# Fitting an antibody to a Serratia immunity protein

The binder covers a helical surface of a contact-dependent growth inhibition system immunity protein from Serratia. Here a tryptophan, a leucine and an isoleucine lie among amide, acidic and basic side chains. The binder is an antibody Fv, numbered sequentially along each chain. All structures and binding outcomes here are computational predictions, and none comes from an experiment.

Target: MMQEYPLLDNLMGGYFNQDADLISGSTELEGMIDYYLQGASENLLWGLLEEMNNFQIAHAADLDVAFAERYPSESDVSPVKEFLDIFRQRIKAKLA

Starting design: VH: EVQLQESGPSLVKPSQTLSLTCSVTGDSITNGKWSWIRKFPGNKLEYMGYIFGAGSTYYHPSLKSRISITRDTSKNQHYLQLSSVTTEDTATYYCANMFKGYWGEGTLVTVSA VL: DIVLTQSPATLSVTPGDSVSLSCRASQSVEDFLHWYQQKSHESPRLLIKYASELESGIPSRFSGSGSGTDFTLSINSVETEDFGMYFCQQSFYQPYTFGGGTKLEIK

This is the structural model for those sequences.
Amino acid sequence: MMQEYPLLDNLMGGYFNQDADLISGSTELEGMIDYYLQGASENLLWGLLEEMNNFQIAHAADLDVAFAERYPSESDVSPVKEFLDIFRQRIKAKLA
Amino acid sequence: EVQLQESGPSLVKPSQTLSLTCSVTGDSITNGKWSWIRKFPGNKLEYMGYIFGAGSTYYHPSLKSRISITRDTSKNQHYLQLSSVTTEDTATYYCANMFKGYWGEGTLVTVSA
Amino acid sequence: DIVLTQSPATLSVTPGDSVSLSCRASQSVEDFLHWYQQKSHESPRLLIKYASELESGIPSRFSGSGSGTDFTLSINSVETEDFGMYFCQQSFYQPYTFGGGTKLEIK
Repeated sequence: MMQEYPLLDNLMGGYFNQDADLISGSTELEGMIDYYLQGASENLLWGLLEEMNNFQIAHAADLDVAFAERYPSESDVSPVKEFLDIFRQRIKAKLA
Repeated sequence: EVQLQESGPSLVKPSQTLSLTCSVTGDSITNGKWSWIRKFPGNKLEYMGYIFGAGSTYYHPSLKSRISITRDTSKNQHYLQLSSVTTEDTATYYCANMFKGYWGEGTLVTVSA
Repeated sequence: DIVLTQSPATLSVTPGDSVSLSCRASQSVEDFLHWYQQKSHESPRLLIKYASELESGIPSRFSGSGSGTDFTLSINSVETEDFGMYFCQQSFYQPYTFGGGTKLEIK
């Protein structure tokens, strides 16, 4: 069964796609993340944390494969675990 | 200073619906996850569920058929309803925003004939 | 469900002792592990969030460590106001769960 991840889908499709450097003005992961976060509401940040956690636990054995299958036309962010760790850390810092 | 206060009846008969109100002052309930937690006799804590965002809810799977969490943003209140209660639902009920560390004082609800 | 197992169930100490309380998760919760104190007739009080981040207003004698499945709450030089129940809680995966608690009591 395909689980729904609307916030993660929007993040990847809208910001972490083949134009990510143009959208963010950065070629570095942290800059792309910070660009996305500058406009994110508290509720969006909480929802995104939950979706990232849910995706990771649902695909613990095949995280990179599952992420690539869901986002085949978006930025390659492998290793996905590292991407999620960095993203979640910056989300938590902004929520603080 | 943010304050949370639970209110509602302290005694409910089996098969009835337990209804509680959480009144919040000092912060808006439109942001974050606003939760209900209960503490059973014997110090066991159970996370019951939450409401957040535009009114999205999450419920503990064991309660899903009996629980409803709602809110009234104009009153800055959120509500717990738990239907078909039994004596096993006797507990102290807390409302909370756990990430922000906000907890109400708790209200003991006894389910007894 | 992610089960959090706390040990010991009861820890009897004299004020001034330093202690460690353990919380073990049945599967990884990353650093989404939080520590609460609950004294008799009080609401839970958040001490540590995300395994090691001390909450504002909590004395520095409290600290947290760990990630993944094994977590520790440390209290350096226990004070009389520290006696009570301590719970760990995970927010990594729903349903969010609490440990069974450790009672810190005077010897």

In the starting model, the heavy chain meets target Glu42, Asn43, Trp46, Gly47 and Glu50. The light chain also reaches target Glu50 and extends over Asn53, Gln56, Ile57, Lys81, Arg88 and Lys92.

## Step 1

Problem: What happens to binding if we introduce heavy-chain Phe52 to Trp?

Solution: Predicted binding falls sharply. In CDR-H2, Phe52 rests against target Gly47, whereas the Trp variant cannot be placed reliably on the target. Glycine lets a ring lie close to the helix, and that space may be too tight for an indole. Phe52 stays.

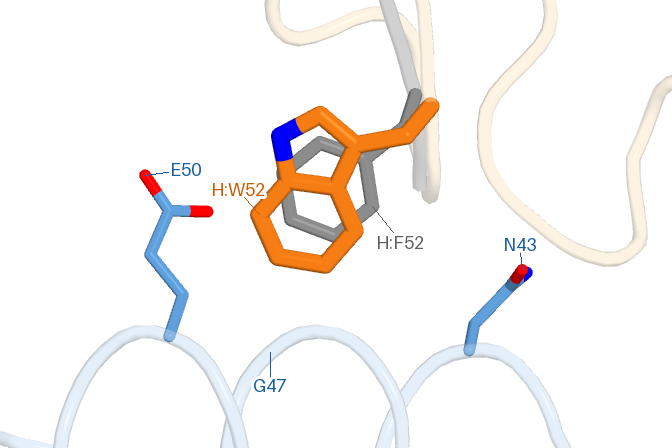
Heavy-chain Phe52 to Trp near target Asn43, Gly47 and Glu50, with the old side chain gray, the new one orange and target residues blue. Here and below, any dashes link polar atoms that lie close in one sampled model; the discussion ignores those that don't recur across predictions.

## Step 2

Problem: How would you summarise the effect of heavy-chain Phe99 to Tyr together with light-chain Tyr50 to Ile?

Solution: Greatly reduced binding is predicted. Phe99 in CDR-H3 lies against target Trp46, and Tyr50 in CDR-L2 against target Lys92. With both replaced, no dependable binding arrangement emerges. We cannot assign the loss to either mutation alone, and neither is kept.

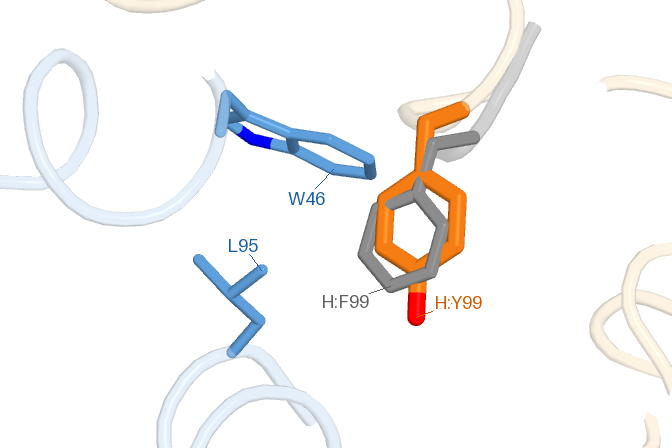
Heavy-chain Phe99 to Tyr, with target Trp46 and Leu95.

## Step 3

Problem: Would the light-chain Phe92 to Asp variant bind better or worse than the best design so far?

Solution: Far worse, by prediction. Phe92 in CDR-L3 presses against target Asn53 and Ile57, and its backbone hydrogen-bonds to that asparagine. With Asp, the complex becomes uncertain. A small charged group is probably a poor partner for the nonpolar isoleucine, and we retain Phe92.

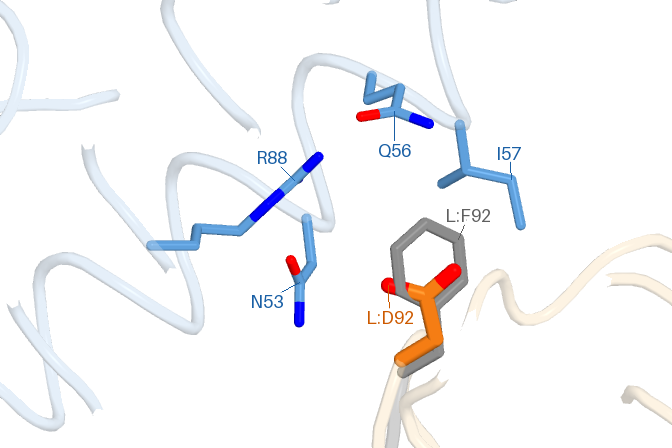
Light-chain Phe92 to Asp, overlaid on the earlier design's pose, with target Asn53, Gln56, Ile57 and Arg88.

## Step 4

Problem: Light-chain Tyr50 to Arg makes a better binder: agree or disagree?

Solution: Disagree; it is expected to bind far worse. The tyrosine ring lies along target Lys92, while the Arg variant finds no convincing placement. Arginine would bring a positive charge toward that lysine, so repulsion is a plausible cause. Tyr50 remains.

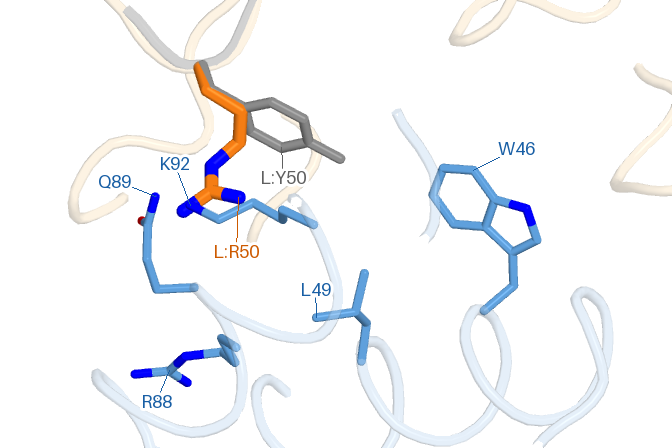
Light-chain Tyr50 to Arg, with target Trp46, Leu49, Arg88, Gln89 and Lys92.

## Step 5

Problem: Does heavy-chain Phe99 to His improve the fit at the interface?

Solution: Yes, predicted binding improves. Histidine sits against target Trp46, as phenylalanine does. Elsewhere, light-chain Asp31 gains a hydrogen bond to target Gln89, and light-chain Phe32 gains contact with target Lys92. The smaller, more polar ring may let the light chain settle closer. His99 joins the best design so far.

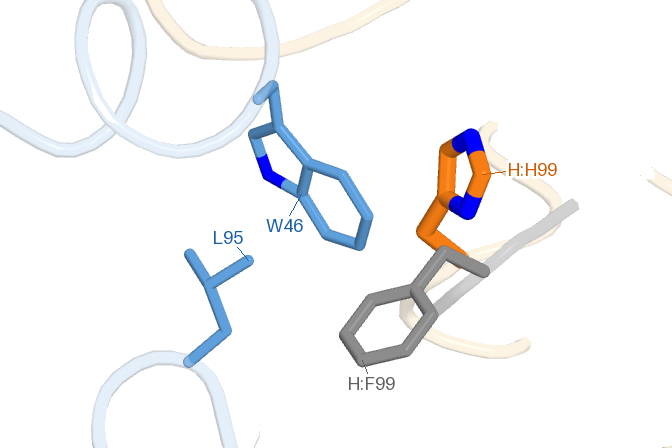
Heavy-chain Phe99 to His, with target Trp46 and Leu95.

## Step 6

Problem: Does combining heavy-chain Asn31 to Ser with light-chain Ser91 to Tyr affect binding?

Solution: It seems to: modelled binding weakens greatly. In CDR-H1, Asn31 only grazes target Glu42 and Asn43, while Ser hydrogen-bonds to the glutamate. In CDR-L3, position 91 just brushes target Asn53 either way. Light-chain Tyr93 gains contact with target Asn54, but light-chain Phe32 loses its packing against target Leu49 and Lys92. Those losses may outweigh the gains, though we cannot tell which mutation causes them. Both are dropped.

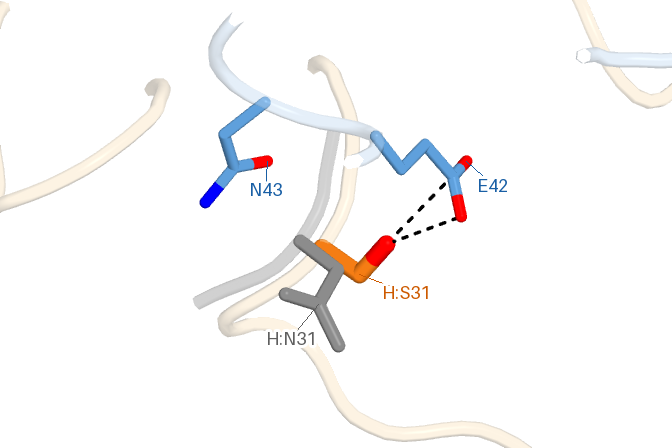
Heavy-chain Asn31 to Ser, with target Glu42 and Asn43.

## Step 7

Problem: Suppose we change heavy-chain His99 to Ala. What happens to binding?

Solution: Computed binding decreases. Alanine still touches target Trp46, but light-chain Asp31 loses its hydrogen bond to target Gln89, and light-chain Phe32 loses contact with target Leu49 and Lys92. This suggests that histidine helps position the neighbouring light chain in a way a methyl group cannot. We keep His99.

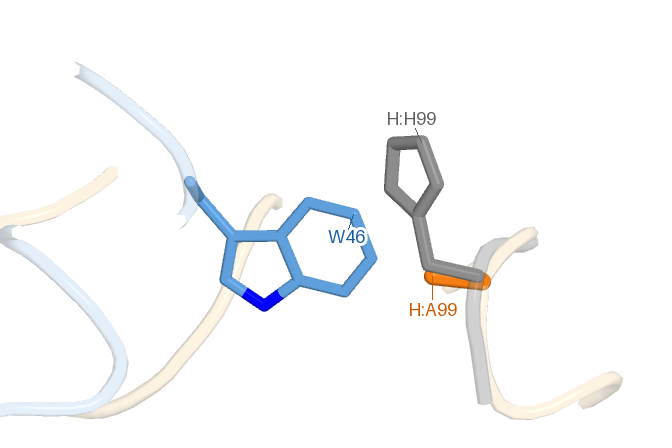
Heavy-chain His99 to Ala, with target Trp46.

## Step 8

Problem: What, in short, is the consequence of light-chain Asp31 to His?

Solution: Much weaker predicted binding. Asp31 in CDR-L1 forms a salt bridge with target Lys92 and a hydrogen bond with target Gln89. The His variant yields no trustworthy complex. Histidine is bulkier and has no negative charge, so it probably cannot replace that pairing. Asp31 stays.

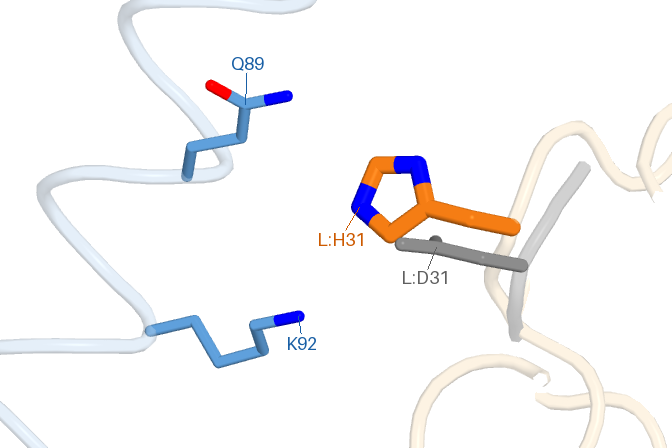
Light-chain Asp31 to His, with target Gln89 and Lys92.

## Step 9

Problem: Would heavy-chain Gly53 to Lys leave binding better or worse than in the best design so far?

Solution: Far worse, the prediction says. Gly53 in CDR-H2 makes only glancing contact with target Asn43, yet with Lys the antibody has no clear position on the target. A long side chain may crowd the surface, or the loop may need glycine's backbone freedom. Gly53 is retained.

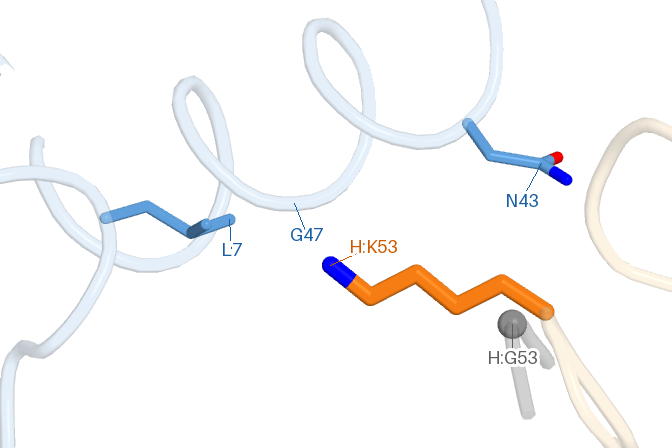
Heavy-chain Gly53 to Lys, with target Leu7, Asn43 and Gly47.

## Step 10

Problem: Does heavy-chain Lys33 to Tyr improve complementarity with the target?

Solution: Yes, binding is predicted to improve. Lys33 in CDR-H1 forms a salt bridge with target Glu50. Tyrosine hydrogen-bonds to the same glutamate and lays its ring against both it and target Trp46, although light-chain Phe32 loses contact with target Leu49. A neutral polar group may be easier to bury here than a charged one. Tyr33 is carried forward.

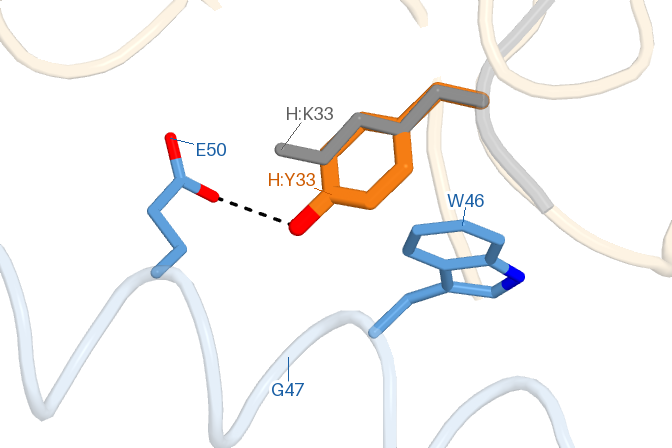
Heavy-chain Lys33 to Tyr, with target Trp46, Gly47 and Glu50.

## Step 11

Problem: Can you tell whether heavy-chain Ser56 to Asn affects binding?

Solution: It seems to: predicted binding weakens. Neither side chain at this CDR-H2 position touches the target consistently, but nearby heavy-chain Phe52 loses contact with target Trp46. The effect may therefore be indirect, through the shape of the loop. Ser56 remains.

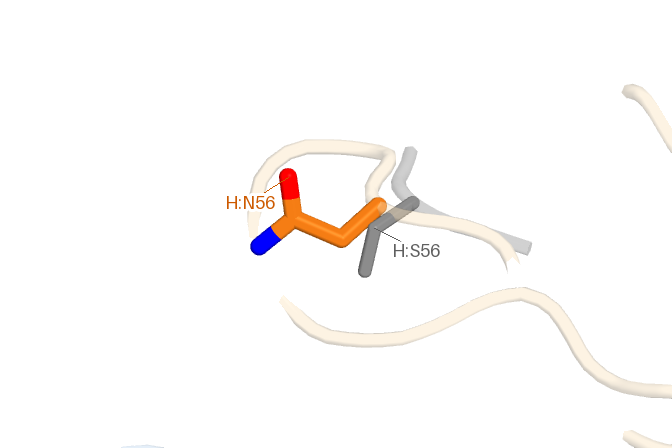
Heavy-chain Ser56 to Asn, with no target residue close enough to be drawn.

## Step 12

Problem: Heavy-chain Asn31 to Leu plus light-chain Tyr93 to Gly beats the best design so far: agree or disagree?

Solution: Agree; it is predicted to bind better. Asn31 skims target Asn43, and Leu only skims that residue and target Glu42. In CDR-L3, Gly93 gives up most of tyrosine's contact with target Ile57. Light-chain Phe92 gains packing against target Gln56, while light-chain Gln94 loses its hydrogen bond to target Glu50. These contacts do not readily explain the gain, and neither mutation can take the credit alone. Both are carried forward.

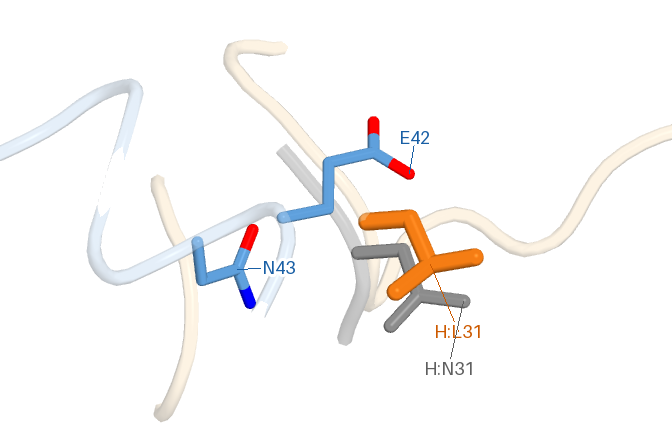
Heavy-chain Asn31 to Leu, with target Glu42 and Asn43.

## Step 13

Problem: If we introduce heavy-chain Tyr33 to Ser, what happens to binding?

Solution: Predicted binding stays about the same. Serine keeps none of tyrosine's steady contacts with target Trp46 and Glu50, but light-chain Tyr96 now hydrogen-bonds to that glutamate and may compensate. The ring thus seems dispensable in this design, and the gain in step 10 may owe something to removing lysine. Tyr33 stays.

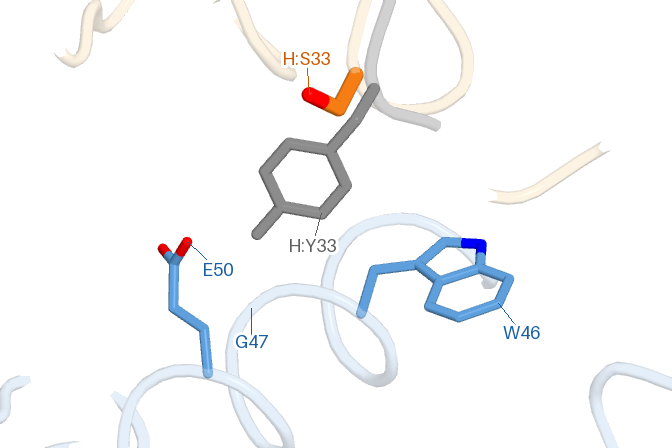
Heavy-chain Tyr33 to Ser, with target Trp46, Gly47 and Glu50.

## Step 14

Problem: How would you sum up the effect of light-chain Tyr50 to Phe?

Solution: Reduced binding is expected. Phenylalanine keeps the contact with target Lys92 and adds one with target Trp46. Light-chain Glu30 gains a salt bridge to target Arg88, and light-chain Gln94 and Tyr96 gain hydrogen bonds to target Glu50. However, heavy-chain Phe52 loses target Trp46, and light-chain Phe92 loses target Gln56. This mixed exchange leaves the decline unexplained, though tyrosine's hydroxyl may suit the polar surroundings. We keep Tyr50.

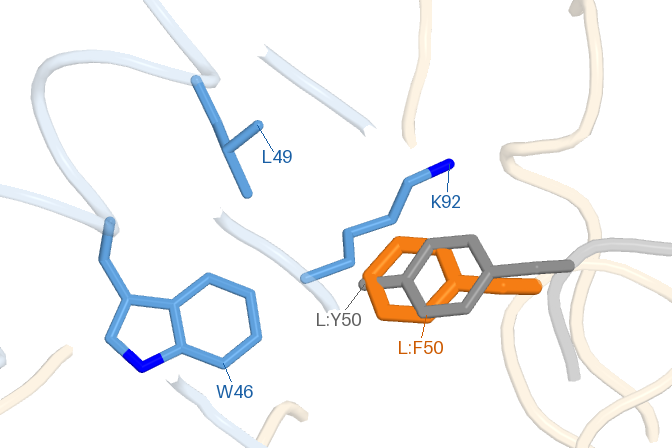
Light-chain Tyr50 to Phe, with target Trp46, Leu49 and Lys92.

## Step 15

Problem: Would the light-chain Glu30 to Tyr variant bind better or worse than the best design so far?

Solution: Far worse, as modelled. Glu30 in CDR-L1 hydrogen-bonds to target Gln56 and forms a salt bridge with target Lys81, despite lying near the like charge of target Asp85. Tyrosine keeps the hydrogen bond and rests against both the glutamine and the lysine, but the salt bridge is gone. That attraction apparently outweighs the added packing and any relief from repulsion. Glu30 remains.

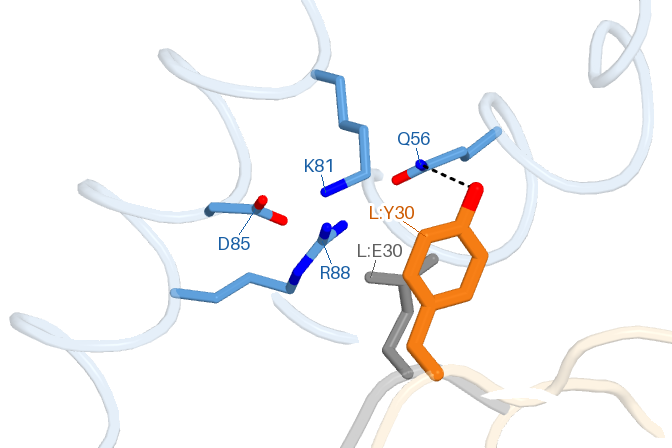
Light-chain Glu30 to Tyr, with target Gln56, Lys81, Asp85 and Arg88.

## What this target wants from a binder

The best design overall combines heavy-chain Asn31 to Leu, Lys33 to Tyr and Phe99 to His with light-chain Tyr93 to Gly. It is predicted to bind far better than the starting design, through a confidently modelled interface.

Final design: VH: EVQLQESGPSLVKPSQTLSLTCSVTGDSITLGYWSWIRKFPGNKLEYMGYIFGAGSTYYHPSLKSRISITRDTSKNQHYLQLSSVTTEDTATYYCANMHKGYWGEGTLVTVSA VL: DIVLTQSPATLSVTPGDSVSLSCRASQSVEDFLHWYQQKSHESPRLLIKYASELESGIPSRFSGSGSGTDFTLSINSVETEDFGMYFCQQSFGQPYTFGGGTKLEIK

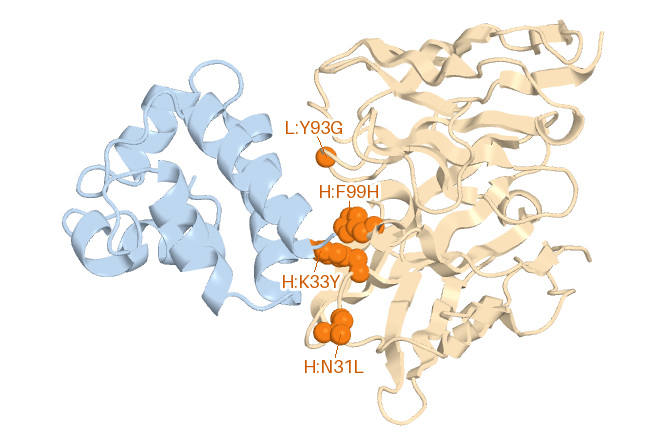
The whole final complex, with the target pale blue, the binder pale orange and side chains that differ from the start as orange spheres.

On the heavy chain, the predictions favor His99 against target Trp46 and Phe52 over target Gly47. Near target Glu50 they favor a neutral, hydroxyl-bearing residue at position 33, where Tyr and Ser do about equally well. Heavy-chain Tyr50 hydrogen-bonds to target Glu50, heavy-chain Lys100 pairs with target Glu42, and the backbones of heavy-chain Thr30 and Gly32 hold target Asn43, although no step tests these positions.

On the light chain, they favor acidic Glu30 and Asp31 opposite target Lys81 and Lys92. Aromatic rings supply the packing: Tyr50 against target Lys92, Phe92 across target Asn53, Gln56 and Ile57, and the untested Phe32 against target Leu49, Asn53 and Arg88.

The predictions argue against removing either light-chain acid, putting Arg or even Phe at light-chain position 50, or replacing light-chain Phe92 with Asp. On the heavy chain, they discourage trimming His99 to Ala and disfavor the larger side chains tried at positions 52, 53 and 56, even where the original residue hardly meets the target.